Q: The target is a bacterial single-stranded DNA-binding protein: MVYVAAETNIRYKGEAMNNCMLTGYLYDDPTIERDEYSEYCEFTLITYEYVRNKKGKKKRYPTYLRLRAWDSGGRTIAKLGREGMKITVNASARNMEPEDDSVIIFRVNQFDFGCLDKE

The starting antibody Fv, numbered sequentially along each chain, is: VH: EVQLQQSGAELVKPGASVKLSCKASGYTFTNHGIHWVKQRPGQGLEWIGLIIALKGKTYYNEKFKTRATLTVDKSSSTAYMQLSSLTSEDSAVYYCARLERLGDSYFFLVWGTGTTVTVSS VL: QIVLTQSPALMAASPGEKVTITCSVSSSVSSNYLHWYQQKSETSPKPWIYGASNLASGVPIRFSGSGSGTSYSLTISSLEAEDAATYYCQQFSSSTYTFGGGTKLEIK

Structure prediction before any mutation:
């Protein structure tokens, strides 16, 4: 559930939480994005959502999420990750630019490669 | 090397429009936004706006929103700023810049080479 | 609307002197969002100090930054000739980026 602040009614009284657990498949080989100012591994994670149609039949809908991993974790993902590999991540959602909501990336906090599933 | 190379000096007449370019190299253009900043002697630096290269969404300083238009061409990794209805107040150096995250800070780490616009009256 | 006021606007100092430049902010801001840039004549601004106190890459250790809330400063412990430049503070708040008016530092 996402809190949406209204200008007059909503007060943020507790800790705001930004913590995602995502399991999916690498869409393509992860790449290192490096320049003299920063280095991170960027990859796209395919996740699936199952929705029933009017006839009760389940359909599988893919969602493609942009992830970035910094530091040694990023280097490990870039070194070991390949298209089609299953990965589980703990991540935080972030705006790419401050307060811009048009591009969301997921910063990897922790990750684990799973066994490949035949799907 | 990350570079923001800007177009050459412009001499323009009052009332006209100018379109300035900022060509990015050394990084994946769509992974960052491009900011624009005006520098006029005696008034320092003023933020004009931001364009998100991937999505084309724009944000403007209220002071500039009626006359400035930010665009991008992803295929050439180039950002543009068009400024219309020029007056002598628009005579300035215009920079493009890229923001970078350092720890919990967001900082203009990369600045373009600047374009001088002179509006002759 | 946040206003950054730099003081002094213009100053001169001799090599070896300690120099302090101030940036007053009209309402409190997070020090993480208060930054300094150095600009020499006819060049682009250079990143200098970020998050109030962190030196950007390549900045000499004679530079330091400090402050919180509404009052920030940039200090040069022992002025060198190459430090002649204009220094700008800058902040981000409420989706806007605001710069101070600048402090022009001259040698002598």
């Amino acid at each position: 559930m996402v809190y949406v602040a209204a200008e007059t009614n909503i007060r943020y009284k507790g800790e705001a939480m930004n913590n995602c657990m995502l399991t999916g498949y690498l869409y393509d080989d992860p790449t290192i994005e490096r320049d003299e100012y920063s280095e991170y591994c960027e990859f796209t994670l395919i996740t699936y959502e199952y929705v029933r149609n009017k006839k009760g039949k389940k359909k599988r809908y893919p969602t493609y999420l942009r992830l970035r991993a910094w530091d040694s974790g990023g280097r490990t993902i870039a070194k070991l990750g390949r298209e089609g590999m299953k990965i589980t991540v703990n991540a935080s959602a972030r705006n790419m630019e401050p307060e811009d909501d048009s591009v969301i990336i997921f910063r990897v906090n922790q990750f684990d490669f799973g066994c490949l599933d035949k799907e | 090397e990350v570079q923001l190379q800007q177009s050459g000096a412009e001499l323009v007449k009052p009332g006209a429009s100018v379109k300035l370019s900022c060509k990015a190299s050394g990084y994946t253009f769509t992974n960052h936004g491009i900011h624009w900043v005006k520098q006029r002697p005696g008034q320092g630096l003023e933020w004009i706006g931001l364009i998100i290269a991937l999505k084309g969404k724009t944000y403007y300083n209220e002071k500039f929103k009626t006359r400035a238009t930010l665009t991008v061409d992803k295929s050439s990794s180039t950002a543009y700023m068009q400024l219309s209805s020029l007056t002598s107040e628009d005579s300035a150096v215009y920079y493009c810049a890229r923001l970078e995250r350092l720890g919990d800070s967001y900082f203009f780490l990369v600045w373009g080479t600047g374009t001088t616009v002179t509006v002759s009256s | 609307q946040i206003v950054l006021t730099q003081s002094p606007a213009l100053m001169a100092a001799s090599p070896g002197e300690k120099v302090t430049i101030t940036c007053s902010v009209s309402s409190s801001v997070s020090s993480n969002y208060l930054h300094w840039y150095q600009q020499k004549s006819e060049t682009s601004p250079k990143p200098w100090i970020y998050g109030a106190s962190n030196l950007a890459s390549g900045v000499p250790i004679r530079f330091s930054g400090s402050g919180s809330g509404t009052s920030y400063s940039l200090t040069i412990s022992s002025l060198e000739a190459e430090d002649a430049a204009t220094y700008y503070c800058q902040q981000f708040s409420s989706s806007t980026y605001t710069f101070g008016g600048g402090t022009k530092l001259e040698i002598k």

A: All structures and binding effects here are computed predictions, not measurements.

Q: What does heavy-chain p.Leu99Val/p.Tyr106Asp do?

A: It ranks far lower than the start. Leu99 rests against target Glu97 and Pro98, and Tyr106 against that same proline. The variant has no reliable pose, but a shorter side chain and a charged one plausibly cover the nonpolar ring poorly.

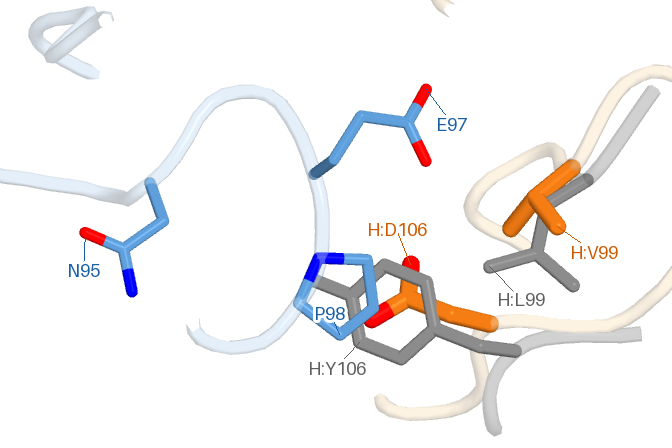
Heavy-chain p.Leu99Val/p.Tyr106Asp, with old side chains gray, new ones orange, and target Glu97 and Pro98 blue. These views use one predicted model apiece and draw its polar contacts as dashes; the text follows the consensus of the predictions, so the two can differ.

Q: What about heavy-chain p.Tyr27Asn/p.Ile52Met/p.Leu54Gln/p.Arg101Leu?

A: It scores about level, so the start remains the baseline. Leu101 lies against target Trp70 and Arg94, removing a positive charge near that arginine. Met52 exchanges target Met96 for Val103, Gln54 only grazes that valine, and Asn27 makes no lasting contact. The pose shifts, and gains may offset losses.

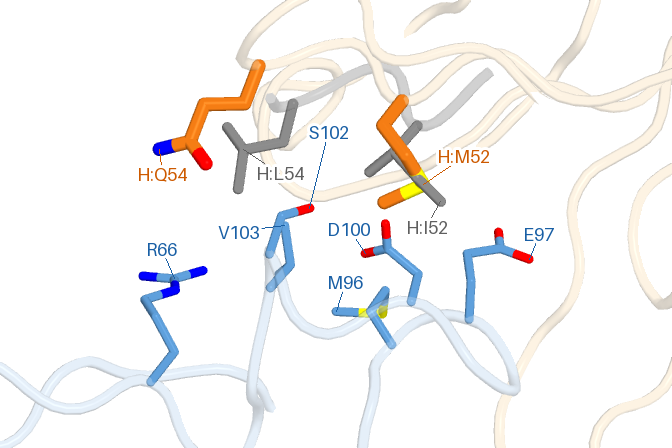
Heavy-chain p.Ile52Met/p.Leu54Gln near target Met96, Glu97 and Val103.

Q: And heavy-chain p.Thr28Tyr/p.Leu99Arg?

A: Predicted binding is much weaker. The changes replace a hydrogen-bond partner of target Glu33 and the leucine beside target Pro98. Either larger side chain might fit badly, but the new pose is too uncertain to tell.

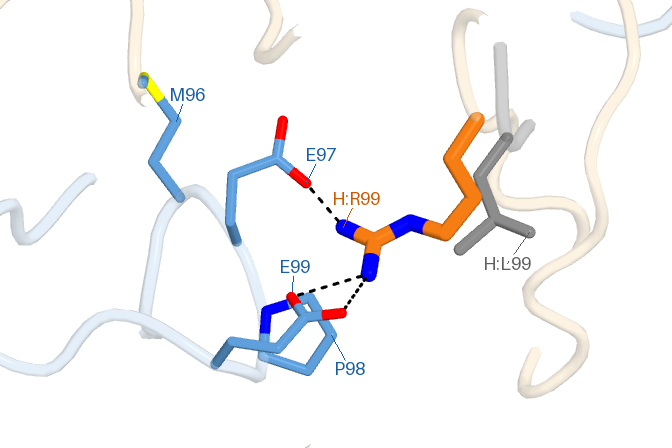
Heavy-chain p.Leu99Arg beside target Glu97 and Pro98.

Q: How does heavy-chain p.Asn31Trp/p.Leu50Asn/p.Arg98Phe with light-chain p.Ser94Asn fare?

A: It ranks lower. In the baseline, heavy-chain Asn31 hydrogen-bonds to target Tyr40, Glu42 and Arg66, and heavy-chain Arg98 forms a salt bridge with target Asp35. Aromatic replacements probably cannot reproduce these polar links, though no dependable pose confirms that.

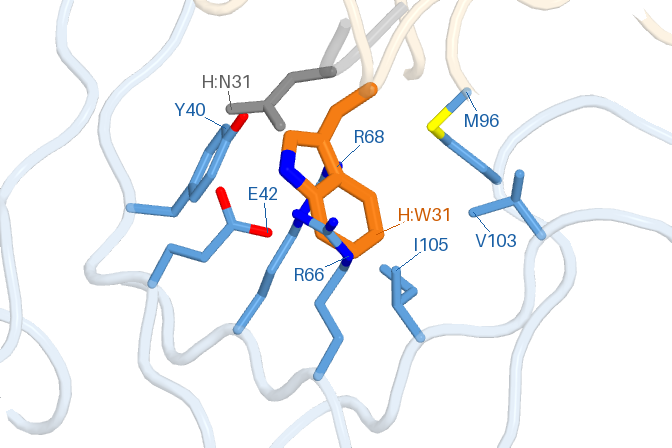
Heavy-chain p.Asn31Trp, overlaid on the baseline pose, with target Tyr40, Glu42 and Arg66.

Q: What comes of heavy-chain p.His35Leu/p.Leu99Val/p.Glu100Asp with light-chain p.Ser94Ala?

A: It is a far poorer predicted binder, and its placement is unclear. Heavy-chain His35 and Glu100 normally hydrogen-bond to target Glu97 and Ser38, respectively. Leucine's side chain cannot make such a bond, and aspartate may fall short.

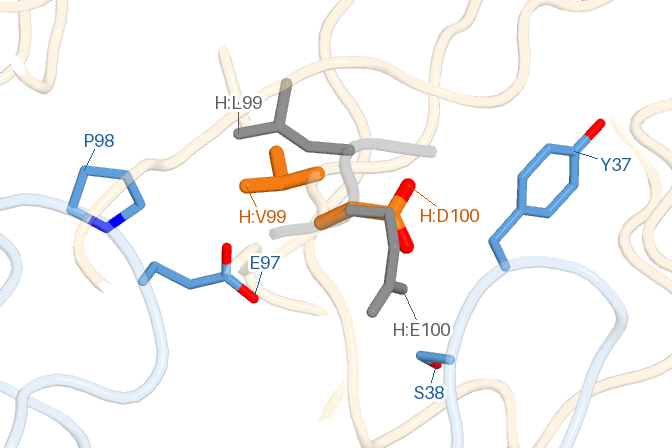
Heavy-chain p.Leu99Val/p.Glu100Asp with target Ser38, Glu97 and Pro98.

Q: And heavy-chain p.Thr30Leu/p.Asn31His/p.Lys55Tyr/p.Lys57Asn?

A: This trial scores far below the baseline. It alters the hydrogen-bonding Asn31 and removes the Lys57 charge that pairs with target Asp101. Without a trustworthy pose, neither can be singled out.

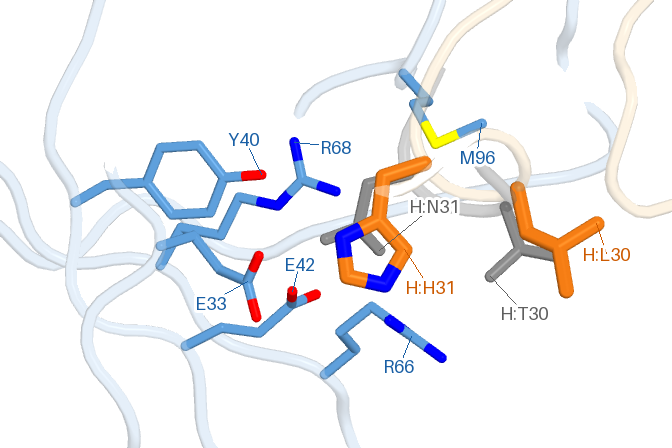
Heavy-chain p.Thr30Leu/p.Asn31His near target Tyr40, Glu42 and Met96.

Q: What about heavy-chain p.Leu50Ala/p.Leu99Tyr/p.Leu109Tyr with light-chain p.Phe92Leu?

A: It is expected to reduce affinity greatly. The original side chains fit against target Tyr37 and the loop from Glu97 to Glu99. Resizing them together may spoil that fit, although the new contacts are unresolved.

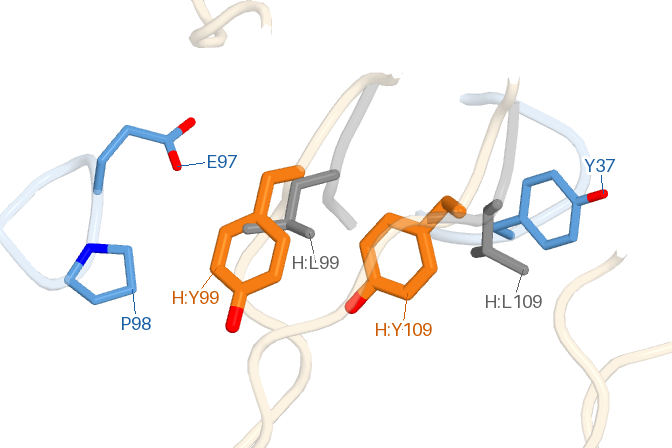
Heavy-chain p.Leu99Tyr/p.Leu109Tyr with target Tyr37, Glu97 and Pro98.

Q: How does heavy-chain p.Glu100His with light-chain p.Ser94Arg fare?

A: It ranks higher and becomes the baseline. Where heavy-chain Glu100 hydrogen-bonds to target Ser38, histidine bonds to target Asp35 and leans on Tyr37. That tyrosine also gains contacts with heavy-chain Leu102 and Phe107 and light-chain Ser57. Light-chain Arg94 only brushes the target, so removing a negative charge near target Asp35 seems the likelier explanation, though the changes come together.

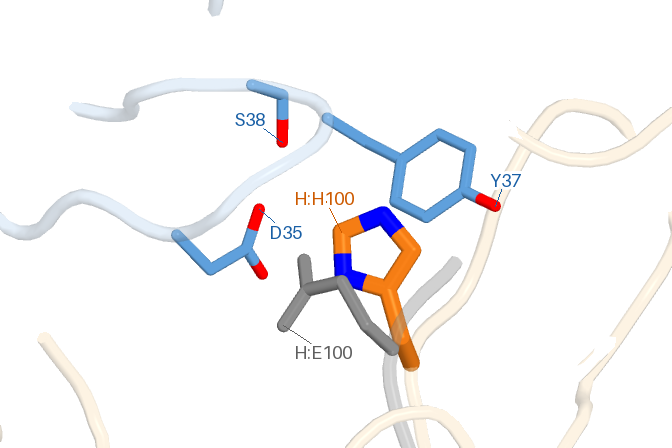
Heavy-chain p.Glu100His beside target Asp35, Tyr37 and Ser38.

Q: What does heavy-chain p.Asn31Gly/p.Gly33Glu with light-chain p.Ala56Leu/p.Ser95Asp do?

A: Predicted binding is far weaker, with no settled pose. Heavy-chain Gly33 bonds through its backbone to target Glu97, and light-chain Ser95 bonds to target Glu99. Acids at these positions would probably repel those glutamates.

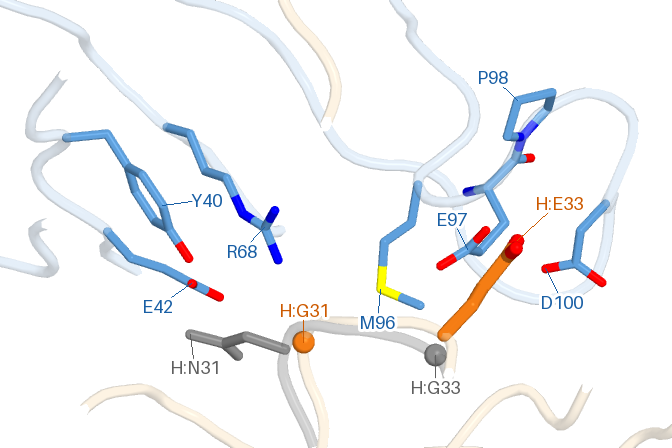
Heavy-chain p.Asn31Gly/p.Gly33Glu, overlaid on the baseline pose, with target Glu42, Arg68 and Glu97.

Q: And heavy-chain p.Asn31Leu/p.Phe107Met?

A: It ranks much lower. Leucine cannot keep Asn31's side-chain hydrogen bond to target Glu42, and methionine removes an aromatic ring from beside target Tyr37. Either could matter, as the variant cannot be placed reliably.

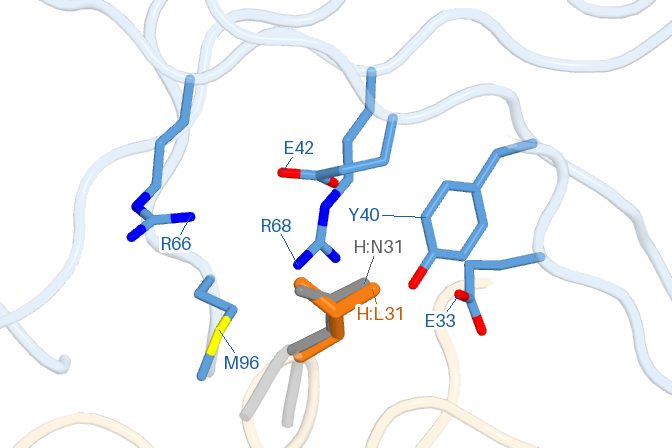
Heavy-chain p.Asn31Leu near target Tyr40, Glu42 and Arg68.

Q: What about heavy-chain p.Gly33Phe/p.His100Tyr/p.Tyr106Leu with light-chain p.Ser93Asp?

A: It scores far below the baseline, and its pose is uncertain. Phenylalanine may crowd the spot where the heavy-chain backbone meets target Glu97, while tyrosine may not preserve histidine's bond to target Asp35.

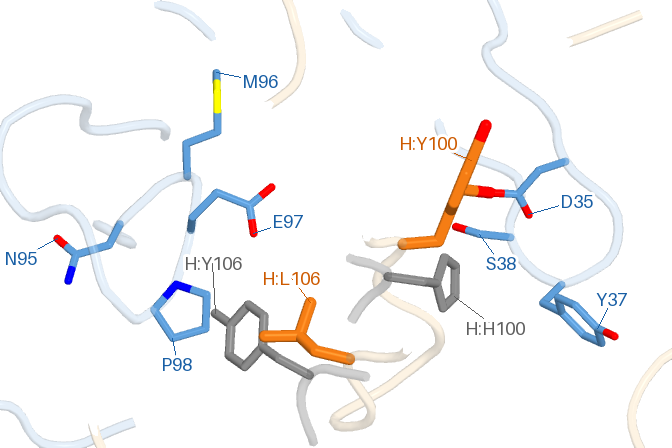
Heavy-chain p.His100Tyr/p.Tyr106Leu with target Asp35, Tyr37 and Pro98.

Q: What comes of heavy-chain p.Lys55Asn/p.Arg101Asp/p.Leu102Gly with light-chain p.Arg94Ser?

A: Predicted binding is stronger, and all these changes carry forward, including the light-chain return to serine. Heavy-chain Arg101 sits near the like-charged target Arg94, whereas aspartate forms a salt bridge with target Arg68 and a backbone hydrogen bond to Trp70. Better charge matching plausibly helps. Heavy-chain Asn55 hydrogen-bonds to target Ser102, which lysine merely rests against, and heavy-chain Gly102 gives up leucine's contact with target Tyr37. The improvement comes despite losing the links from heavy-chain Asn31 and Lys57 to target Glu42 and Asp101, respectively.

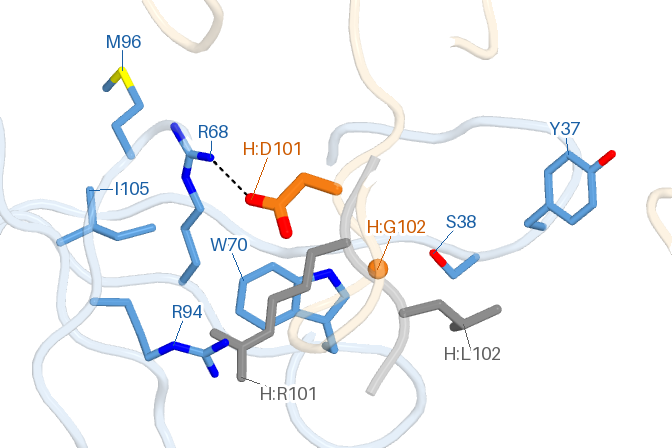
Heavy-chain p.Arg101Asp/p.Leu102Gly near target Arg68, Trp70 and Arg94.

Q: How does heavy-chain p.Gly33Ala/p.Ile52Leu/p.Asn55Lys/p.Asp101Ser fare?

A: It is a much poorer predicted binder. Serine lacks the charge to pair with target Arg68, and even alanine might crowd the backbone's approach to target Glu97. No credible pose is available to check either idea.

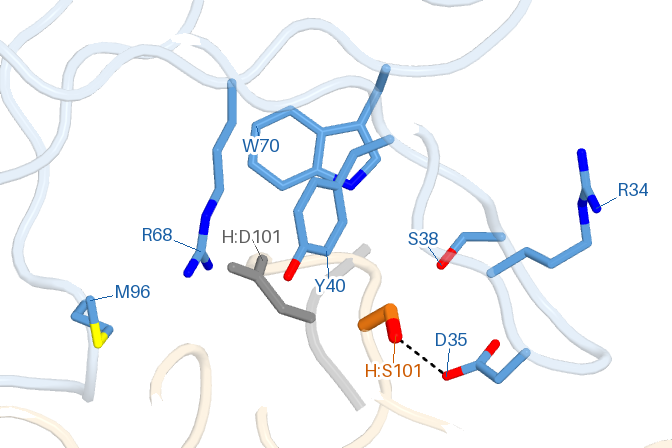
Heavy-chain p.Asp101Ser beside target Arg68 and Trp70.

Q: And heavy-chain p.Ala53Thr/p.Tyr106Ile/p.Leu109Ala with light-chain p.Ser95Met?

A: It scores above the baseline and replaces it. Light-chain Met95 lies along target Glu99 and makes a backbone hydrogen bond to it, where the baseline's serine hardly reaches. Heavy-chain Ile106 and Ala109 still meet target Pro98 and Tyr37, respectively, suggesting smaller nonpolar groups suffice. Heavy-chain position 53 has no stable contact either way. Heavy-chain Lys57 regains its salt bridge, while Asn31 loses bonds to target Glu33 and Tyr40. No single change can take the credit.

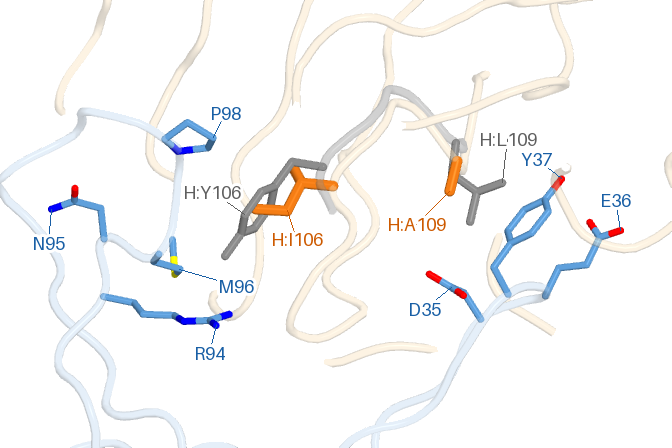
Heavy-chain p.Tyr106Ile/p.Leu109Ala with target Asp35, Tyr37 and Pro98.

Q: What does heavy-chain p.Tyr27Phe/p.Ile52Trp do?

A: It is expected to reduce affinity sharply. Position 27 skims target Glu33 either way. Trp52 keeps target Glu97 and reaches Met96, Ser102 and Val103, but leaves Asp100. Meanwhile, heavy-chain His32 loses target Tyr40, and heavy-chain Leu54 loses target Val103. The large ring may gain its contacts at its neighbours' expense.

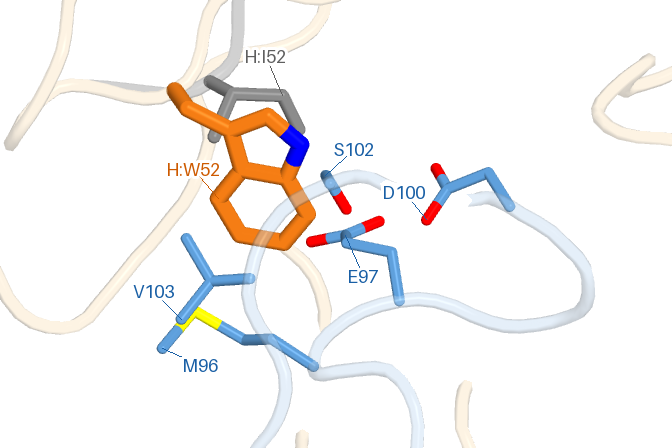
Heavy-chain p.Ile52Trp among target Met96, Glu97, Ser102 and Val103.

Q: What about heavy-chain p.Asn31Glu/p.Ile52Arg/p.Tyr59Asn/p.Asp101Phe?

A: It ranks far lower, with no clear placement. Phenylalanine cannot form the salt bridge to target Arg68, and replacing heavy-chain Ile52 and Tyr59 probably disturbs their shared hold on target Asp100.

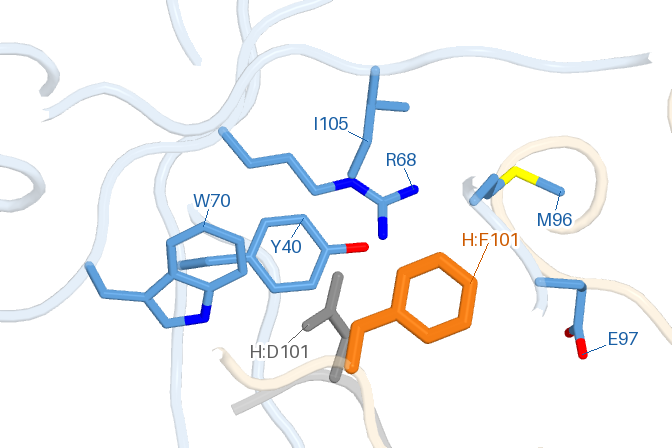
Heavy-chain p.Asp101Phe, overlaid on the baseline pose, with target Arg68 and Trp70.

Q: And heavy-chain p.Thr28Leu/p.Ile106Lys?

A: Predicted binding is much weaker. Leu28 keeps the backbone bond to target Glu33 but loses threonine's side-chain bond. Lys106 still touches target Pro98, though its charge may suit that surface poorly. These modest contact differences do not fully explain so large a drop.

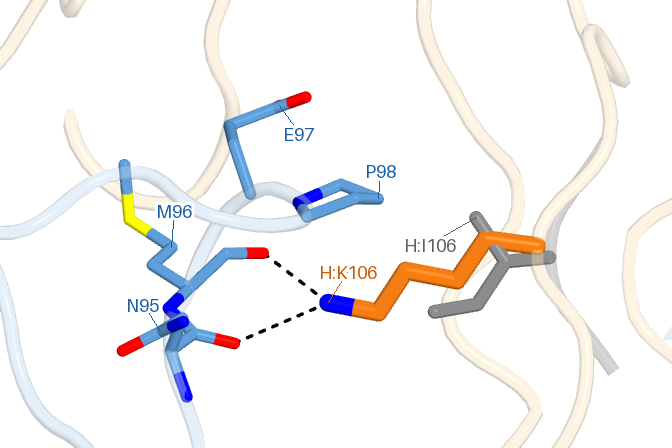
Heavy-chain p.Ile106Lys beside target Glu97 and Pro98.

Q: Which design is best overall?

A: The one carrying heavy-chain p.Ala53Thr/p.Lys55Asn/p.Glu100His/p.Arg101Asp/p.Leu102Gly/p.Tyr106Ile/p.Leu109Ala and light-chain p.Ser95Met. It ranks far higher than the start and has a confidently predicted interface. Its sequence is: VH: EVQLQQSGAELVKPGASVKLSCKASGYTFTNHGIHWVKQRPGQGLEWIGLIITLNGKTYYNEKFKTRATLTVDKSSSTAYMQLSSLTSEDSAVYYCARLHDGGDSIFFAVWGTGTTVTVSS VL: QIVLTQSPALMAASPGEKVTITCSVSSSVSSNYLHWYQQKSETSPKPWIYGASNLASGVPIRFSGSGSGTSYSLTISSLEAEDAATYYCQQFSSMTYTFGGGTKLEIK

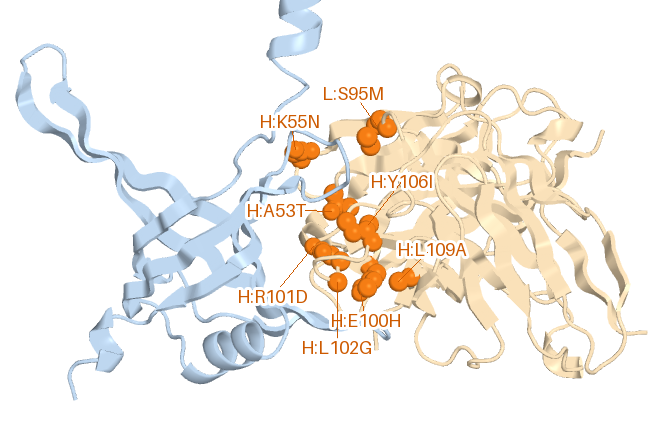
The final complex, with the target pale blue, the binder pale orange and side chains that differ from the start as orange spheres.

Q: What does this target want from a binder?

A: The predictions favor matching local charge, though every trial bundles changes, so single-position preferences are inferences. On the heavy chain, that means Asp101 facing target Arg68, Arg98 facing target Asp35, and Lys57 facing target Asp101. Histidine at heavy-chain 100 suits the region around target Tyr37 and Ser38.

They also favor nonpolar cover for target Pro98 and Glu99, from heavy-chain Leu99 and Ile106 and light-chain Phe92 and Met95, with heavy-chain Phe107 against target Tyr37. Heavy-chain Thr28, His35, Asn55 and Tyr59 supply side-chain hydrogen bonds.

Every trial replacing heavy-chain Asn31, Gly33 or Leu99 ranks lower, so these look worth keeping. The predictions also argue against a bulky ring at heavy-chain 52, a charge at heavy-chain 106, and new acids beside target Glu97 and Glu99.